# An antibody Fv against a cyanobacterial peptidoglycan-binding protein

The binder covered one face of a helix and the neighboring loops on its target, a peptidoglycan-binding protein from Cyanophyceae.

Target sequence: MSQQHPSILSRGAQGPEVERLQGELTHLGYDLGSAGVDGIFGEYTEKAVIAFQKDNNITVDGIVGPETGKTLGARLAA

Starting Fv, heavy and light variable domains: VH: EVQLQESGPGLVKPGGSLSLSCAASGFTVSDHNMSWVRQTPERGLEWVAYIYPNSNNSYAPSTVKGRFTVSRDNAKNTLYLQMNSLTSEDTAVYYCAARGRVKGKRTYYWGQGTLVTVSS VL: DIQMTQSPASLSASVGDRVTITCRASENIIILLAWYQQKPGKSPKLLVYNANKLAEGVPSRFSGSGSGTDFSLTISSLQPEDFATYYCQHSYGEPRTFGSGTKLEIK

In silico complex, binder last:
Amino acid sequence: MSQQHPSILSRGAQGPEVERLQGELTHLGYDLGSAGVDGIFGEYTEKAVIAFQKDNNITVDGIVGPETGKTLGARLAA
Amino acid sequence: EVQLQESGPGLVKPGGSLSLSCAASGFTVSDHNMSWVRQTPERGLEWVAYIYPNSNNSYAPSTVKGRFTVSRDNAKNTLYLQMNSLTSEDTAVYYCAARGRVKGKRTYYWGQGTLVTVSS
Amino acid sequence: DIQMTQSPASLSASVGDRVTITCRASENIIILLAWYQQKPGKSPKLLVYNANKLAEGVPSRFSGSGSGTDFSLTISSLQPEDFATYYCQHSYGEPRTFGSGTKLEIK
């Protein structure tokens, strides 16, 4: 189990936790646009989160909270 | 042409302070993730500071324990590293680096490196 | 902190050889692994990012692979300019850490 408790991440966030999220989404096959893994939660990262949420039948809000974080962890383990 | 030029080498006594500068040309410093990376002969490479574009959001690892502060001056297109409470463990070559992207591919631009020696 | 273990520490090879070097992370870093090349007296050069993406200007003889904890860099046919030290580095959380390097020497 990850020792890192997820912060809530949304449009405008920056930092290492955003880079981690972007790497996870990229690994799972989601498109982050030309910027890729840059540590900046912009439009393409938000769209990727929305797509992930839709694909997993969870709340679709473009925000990485506990539900989306847990779902990301489950998909990365599979 | 992108160029990064660190300030010249420094000699500092333990407990002292030093500010490094890195002048950039060919790109706008505020638009890039800018970094300081140091290298010692025995310990290899270490990221010691970086700062995110268009913000003052920056990071330094616990190894430099708030002693190092990265900043930039957008008017001068220059990155800085303020180093305080220096010890011999901080002796290293310090590189300025910029993360860029060309045709959708990541690249890094690097300065030549500048030697910082902490010795009595 | 996530530790990066490179092997081998040094390797001798001839021009034309296929070379593979490895990097193991102490925790799952998914794909957030980069490879750098460094020649004596020079700054590092990014070769590979996100485990398998070639950086700008890097020849196609370089390739990266792996995910999770086990990663490799392969040079399919060594050229004289490839004799250097190679470092892996993760960016999965903080701090970003490097491996101790693999020195690739001409035989």
């Amino acid at each position: 189990m990850s020792q890192q408790h997820p912060s809530i991440l949304s449009r405008g966030a920056q930092g290492p936790e955003v880079e981690r999220l972007q790497g996870e989404l990229t690994h799972l096959g989601y498109d982050l646009g030309s910027a890729g893994v840059d540590g900046i939660f912009g439009e393409y990262t938000e769209k990727a989160v929305i797509a992930f949420q839709k694909d997993n039948n969870i709340t679709v809000d473009g925000i990485v909270g506990p539900e989306t974080g847990k779902t990301l962890g489950a998909r990365l383990a599979a | 042409e992108v160029q990064l030029q660190e300030s010249g080498p420094g000699l500092v006594k333990p407990g002292g302070s030093l500010s490094l500068s890195c002048a950039a040309s060919g790109f706008t410093v505020s638009d890039h993730n800018m970094s300081w990376v140091r290298q010692t002969p025995e310990r290899g490479l270490e990221w010691v500071a970086y700062i995110y574009p268009n913000s003052n959001n920056s990071y330094a690892p616990s190894t430099v324990k708030g002693r190092f502060t990265v900043s930039r001056d957008n008017a001068k297109n220059t990155l800085y590293l303020q180093m305080n409470s220096l010890t011999s463990e901080d002796t290293a070559v310090y590189y300025c680096a910029a993360r860029g992207r060309v045709k959708g591919k990541r690249t890094y631009y690097w300065g030549q490196g500048t030697l910082v020696t902490v010795s009595s | 902190d996530i530790q990066m273990t490179q092997s081998p520490a040094s390797l001798s090879a001839s021009v034309g050889d296929r070379v593979t070097i490895t990097c193991r992370a102490s925790e799952n870093i998914i794909i957030l692994l980069a490879w750098y090349q460094q020649k004596p007296g020079k700054s590092p050069k990014l070769l590979v990012y996100n485990a398998n993406k070639l950086a700008e200007g890097v020849p196609s003889r370089f390739s990266g692979s792996g995910s999770g904890t086990d990663f490799s860099l392969t040079i399919s046919s060594l050229q004289p300019e490839d004799f250097a030290t190679y470092y892996c580095q993760h960016s999965y959380g903080e701090p970003r850490t490097f491996g101790s390097g693999t020195k690739l020497e001409i035989k």

All structures and outcomes here were computed, and none came from an assay. Numbering runs sequentially along each chain and follows no antibody scheme.

The target helix presented P16, E19, R20, G23, E24, T26 and H27, flanked by a loop containing Q14 and G15 and another spanning S34 to I40. The heavy chain covered the loops, the light chain lay along the helix, and both reached target E19. At each step, a script made replacements in the template, the best design so far, and the variant was compared with it.

## Heavy CDR-H3 and CDR-H1 around target S34 and E19

Step 1 tried heavy R101->F in CDR-H3, where the arginine hydrogen-bonded to target S34 and rested against S34 and A35. Predicted binding was essentially unchanged, and the template stayed. The ring kept the packing without the hydrogen bond, suggesting that this bond contributed little.

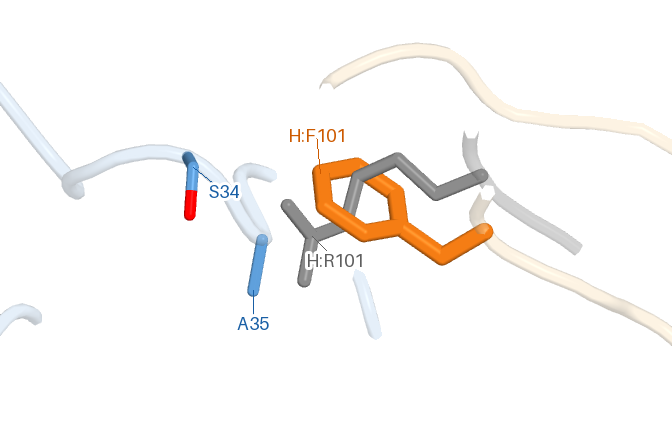
Heavy R101->F beside target S34 and A35, with the old side chain gray, the new one orange and target residues blue. Only one of the repeated predictions is pictured each time, with dashes for its possible hydrogen bonds; a bond that most other predictions lack is treated as absent in the text.

Step 2 combined heavy R99->N and R101->W. R99 formed a salt bridge with target E19 and a hydrogen bond to the D38 backbone, while R101 touched S34 and A35. The pair was predicted to impair binding severely and was discarded. No reliable bound arrangement emerged. Short, neutral asparagine cannot reproduce a salt bridge, which makes it the likelier cause, though the bulky tryptophan may have contributed.

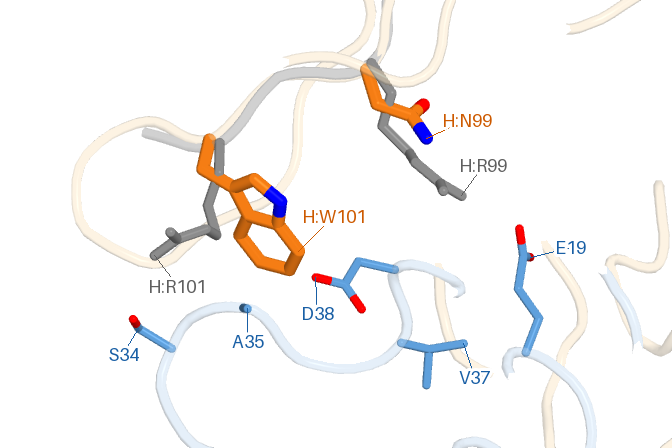
Heavy R99->N and R101->W laid onto the template's pose, near target E19, S34, A35 and D38.

In step 3, heavy N33->Q lengthened a CDR-H1 residue that only grazed target E19. This was predicted to improve binding, and the variant became the template. Q33 hydrogen-bonded to E19, while heavy R101 lost its packing on target A35. The extra methylene probably brought the amide within reach of the carboxylate.

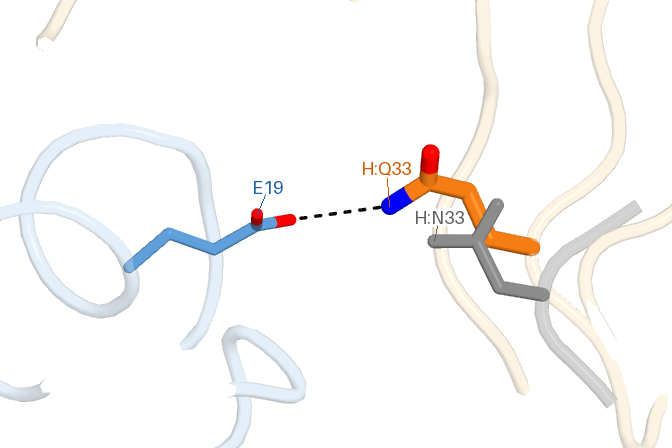
Heavy N33->Q beside target E19.

## Light CDR-L1 against the helix

Step 4 made light L32->F, at a leucine that lay against target G23. The prediction was for greatly impaired binding, so leucine stayed. The complex could not be modelled with confidence. Glycine lets a partner come very close to a helix, and a rigid ring may not have fitted that narrow space.

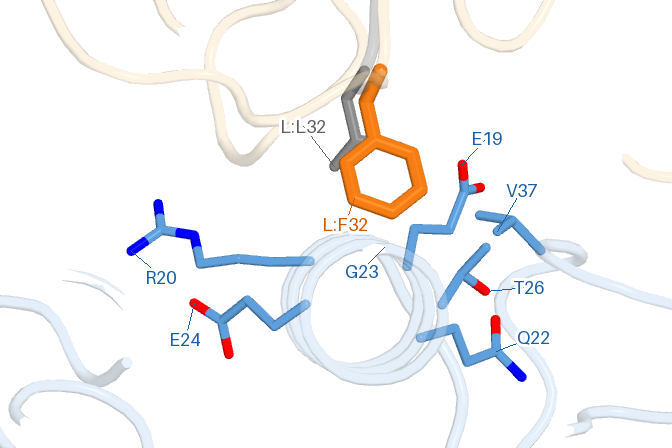
Light L32->F laid onto the template's pose, near target R20, G23 and V37.

Light L32->H and R96->N came together in step 5, changing the contact with target G23 and a CDR-L3 salt bridge to target E19. They were predicted to impair binding sharply and were dropped. Again there was no dependable pose. Either another ring at position 32 or the lost positive charge could have been responsible.

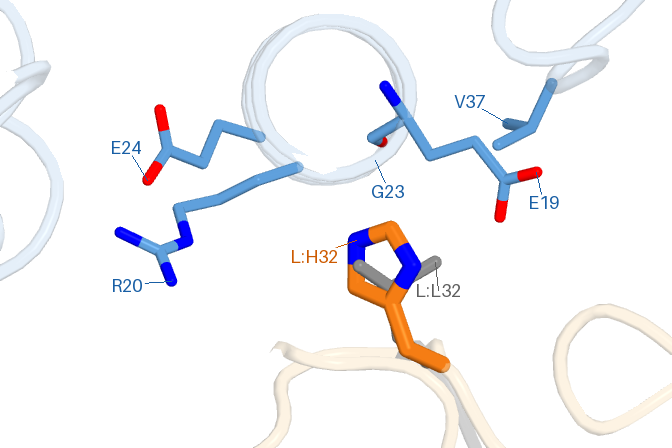
Light L32->H near target E19, R20, G23 and E24.

## Heavy CDR-H2 and the CDR3 loops

Step 6 tested heavy N57->Y in CDR-H2, where asparagine touched and hydrogen-bonded to target Q14. Predicted binding held about level, and the replacement was not kept. Y57 settled on target G15 and P16, but heavy Y59 lost its contacts with both. One tyrosine seemed simply to have taken over from another.

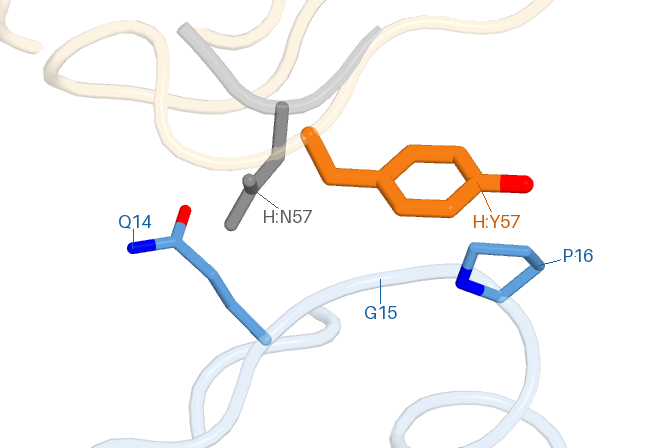
Heavy N57->Y beside target Q14, G15 and P16.

Step 7 paired heavy G100->F with light P95->S, both at CDR3 positions without steady target contact. Together they were predicted to improve binding, and both entered the template. Neither new residue engaged the target. Heavy R101 regained target A35, while heavy N57 lost its hydrogen bond to Q14, heavy Y59 left G15 and light L32 left G23. These shifts did not explain the gain. Exchanging glycine or proline can alter loop shape, but neither replacement could be credited alone.

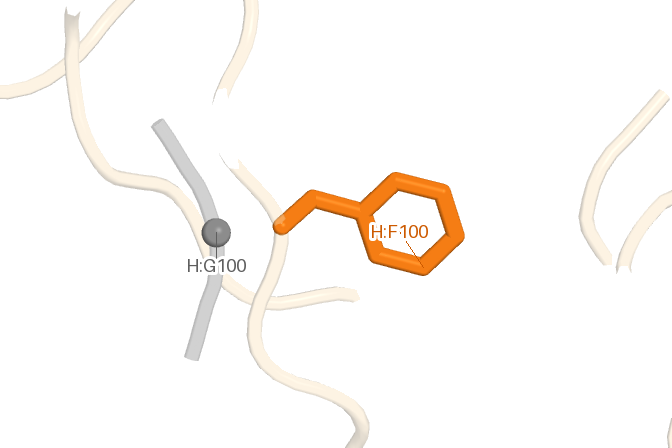
Heavy G100->F, with no target residue close enough to be drawn.

Heavy R101->S, in step 8, shortened a side chain that by then only leaned on target A35. It made no appreciable difference to predicted binding, and arginine was retained. Serine had no lasting target contact, so, as in step 1, this position appeared to carry little of the interface.

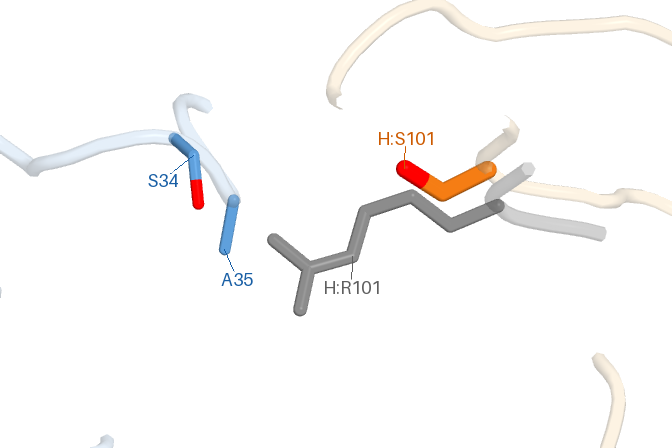
Heavy R101->S near target S34 and A35.

Step 9 introduced heavy R106->L in CDR-H3, where arginine hydrogen-bonded to the backbone of target V37. Leucine was predicted to impair binding and was rejected. It merely brushed V37, although heavy R101 gained a salt bridge with target D38. A backbone carbonyl needs a hydrogen-bond donor, which leucine's side chain lacks, and the new bridge apparently did not compensate.

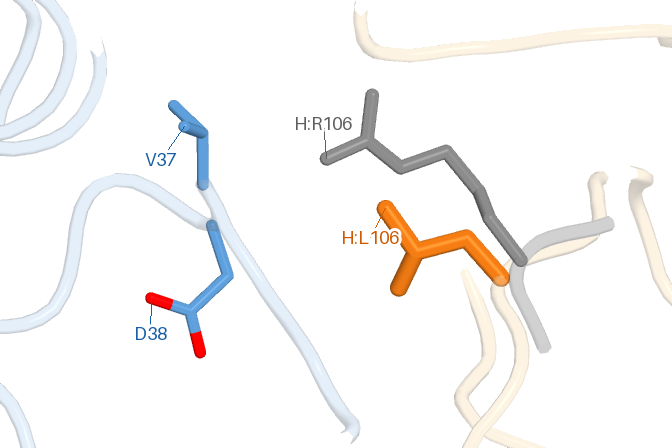
Heavy R106->L beside target V37 and D38.

Step 10 returned to CDR-L3 with light S95->D, at a serine with no steady target contact. Aspartate was predicted to improve binding and joined the template. It also stayed clear of the target, leaving the gain unexplained by contacts. An effect on the loop bearing light R96 was one possibility.

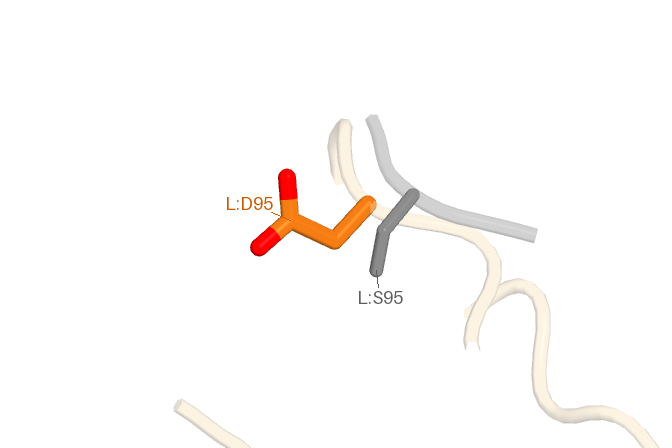
Light S95->D, with no target residue near enough to be drawn.

## Tyrosines around target Q14 to R20

In step 11, heavy Y52->S replaced a CDR-H2 ring that covered target Q14, G15, P16, E19 and G39 and hydrogen-bonded to E19. Binding was predicted to be badly impaired, so tyrosine remained. Serine touched only Q14, and heavy Q33 lost its bond to E19, although light N50 gained one to the target V37 backbone. Tyrosine probably suited this spot because its flat ring could lie against glycine and proline while its hydroxyl reached the glutamate.

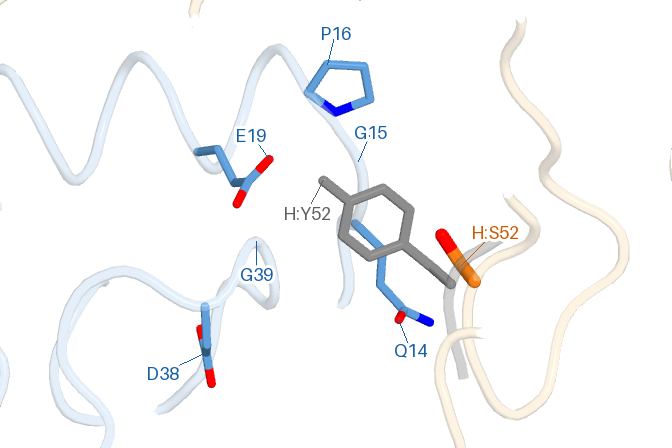
Heavy Y52->S among target Q14, G15, P16, E19 and G39.

Step 12 made heavy Y50->I, at a CDR-H2 residue that scarcely reached target P16. The replacement was predicted to impair binding and was set aside. Isoleucine made no steady target contact. Heavy S55, N57 and Y59 gained hydrogen bonds to target Q14, but heavy Y52 lost packing on P16 and E19, and heavy Q33 lost its bond to E19. Y50 may have served mainly to position its neighbors.

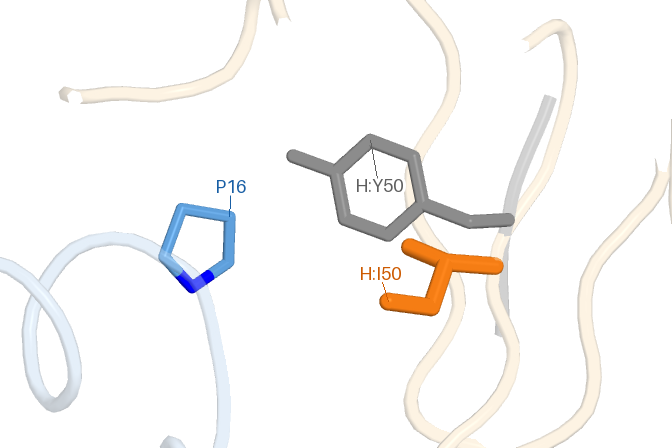
Heavy Y50->I near target P16.

Heavy Y59->D and light E27->W made up step 13. Y59 rested on target P16, whereas E27, in CDR-L1, had no steady target contact. This combination was predicted to impair binding greatly and went no further. D59 still touched P16 and W27 stayed off the target, but heavy Q33 and Y52 lost their hydrogen bonds to target E19. A carboxylate is a poor partner for proline and might have been repelled by the acidic patch nearby, though the tryptophan's part was not separated.

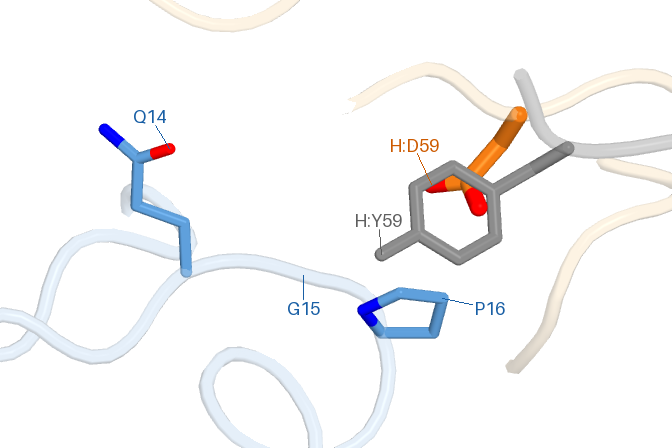
Heavy Y59->D beside target Q14, G15 and P16.

Step 14 tried light Y92->Q in CDR-L3, where the ring lay on target R20 and the hydroxyl bonded to target Q3. Predicted binding hardly moved, and the template was kept. Glutamine only skimmed R20. Heavy Q33 and Y52 lost their bonds to target E19, while heavy S55 and N57 gained bonds to Q14 and Y52 reached I40. The gains may have offset the losses, a reminder that a lost hydrogen bond does not settle an outcome.

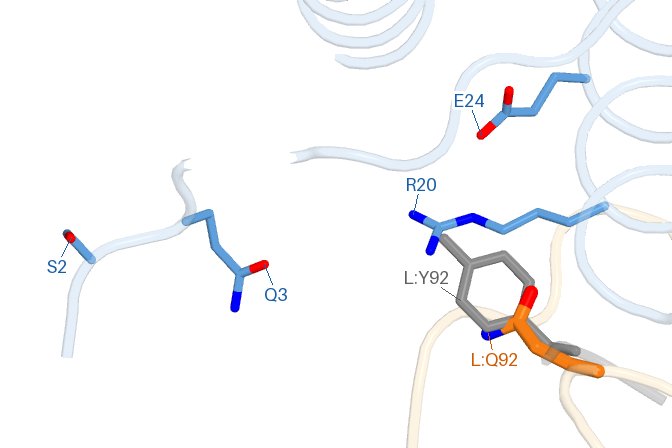
Light Y92->Q near target Q3, R20 and E24.

Step 15 combined heavy Y52->W and R101->L, changing the ring that spanned target Q14 to E19 and G39, and the arginine on target A35. Predicted binding was impaired, and neither was adopted. The pose shifted. L101 kept A35, but W52 lost P16 and the hydrogen bond to E19, and heavy Q33 and R99 lost their bonds to E19 too. Since position 101 had tolerated phenylalanine and serine, the larger ring without a hydroxyl was the more plausible cause.

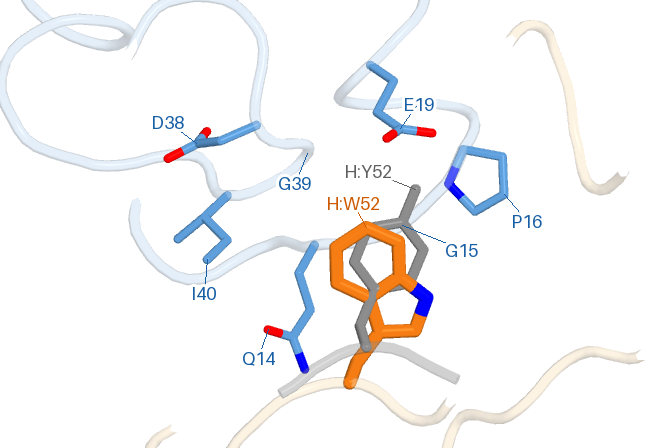
Heavy Y52->W among target Q14, G15, P16, E19 and G39.

## Heavy CDR-H3 and light CDR-L1 along the loop and helix

In step 16, heavy G104->F added a side chain where CDR-H3 just reached target S34. Binding was predicted to stay about the same, so glycine remained. The ring packed against S34, but a small polar residue probably offered it little hydrophobic surface to bury.

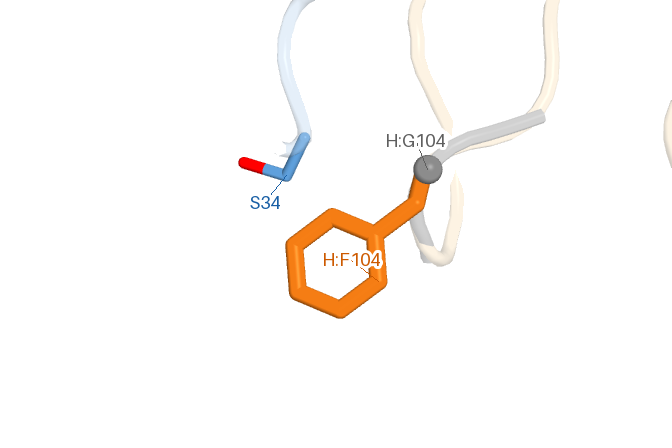
Heavy G104->F beside target S34.

Step 17 joined heavy R106->N to light I30->L. R106 bonded to the target V37 backbone, and I30, in CDR-L1, touched target E24, H27 and L76. The pair was predicted to impair binding and was not carried forward. N106 had no steady target contact, L30 exchanged L76 for G23, and heavy Q33 and R99 lost their bonds to target E19. Asparagine was probably too short to reach V37, consistent with step 9, but the leucine may have shared responsibility.

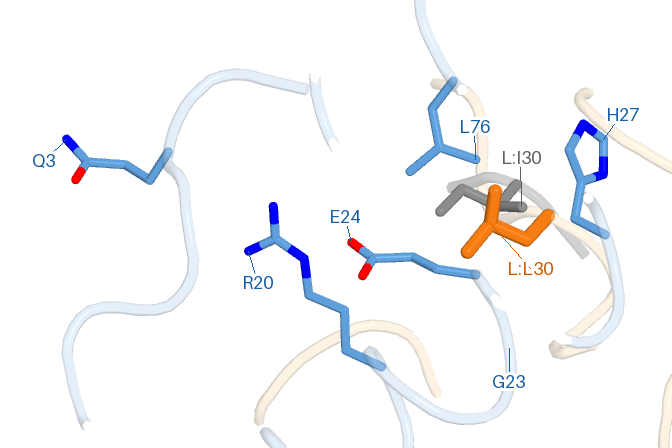
Light I30->L near target G23, E24, H27 and L76.

Step 18 tested light L32->Y, with the leucine now lying against target R20 and G23. A large impairment of binding was predicted, and the template stood. No trustworthy pose was found. Every variant with a ring here had fared this way, suggesting a space too tight for aromatic side chains.

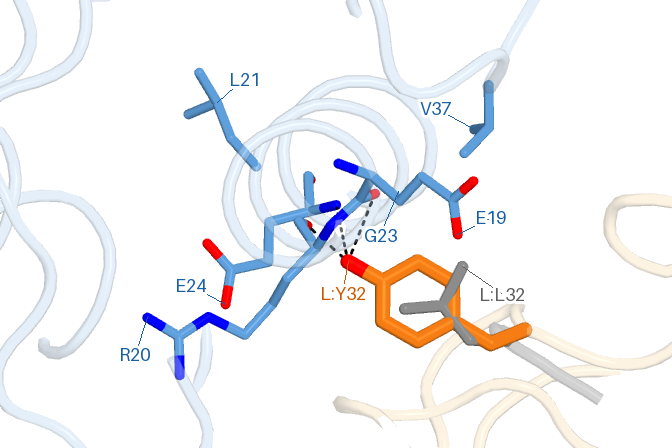
Light L32->Y near target E19, R20, G23 and V37.

## The whole interface

The best design was the template from step 10, carrying heavy N33->Q and G100->F and light P95->D, the last reached through serine. It was predicted to improve binding greatly over the start, with a confidently modelled interface.

Final Fv: VH: EVQLQESGPGLVKPGGSLSLSCAASGFTVSDHQMSWVRQTPERGLEWVAYIYPNSNNSYAPSTVKGRFTVSRDNAKNTLYLQMNSLTSEDTAVYYCAARFRVKGKRTYYWGQGTLVTVSS VL: DIQMTQSPASLSASVGDRVTITCRASENIIILLAWYQQKPGKSPKLLVYNANKLAEGVPSRFSGSGSGTDFSLTISSLQPEDFATYYCQHSYGEDRTFGSGTKLEIK

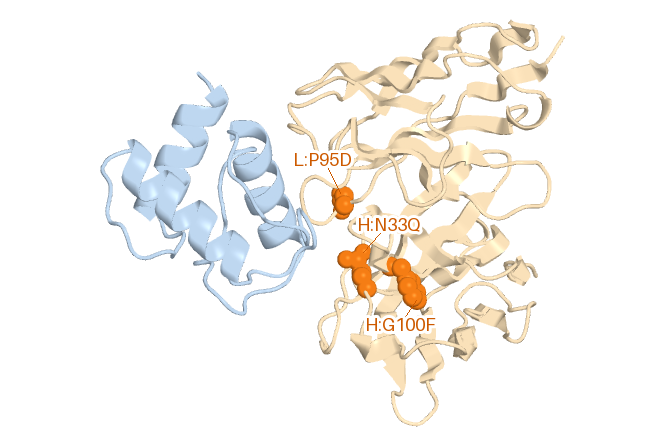
The final complex, with the target pale blue, the binder pale orange and side chains that differ from the start as orange spheres.

The predictions favored surrounding target E19 with complementary groups: glutamine at heavy 33, tyrosine at heavy 52, and arginines at heavy 99 and light 96, although those arginines were never replaced alone. They also favored a long hydrogen-bond donor at heavy 106 for the target V37 backbone, and tyrosine at heavy 50 and, less certainly, 59 near target P16. Along the helix, the preferred design kept leucine at light 32 and isoleucines at light 30 and 31. Away from the target, aspartate was favored at light 95, while phenylalanine at heavy 100 was supported only as part of a pair.

Heavy 57, 101 and 104 and light 92 tolerated the single replacements tried, without predicted benefit. The changes to avoid, by these predictions, were rings at light 32, shrinking or probably enlarging heavy Y52, shortening heavy R106, and removing the positive charges beside target E19.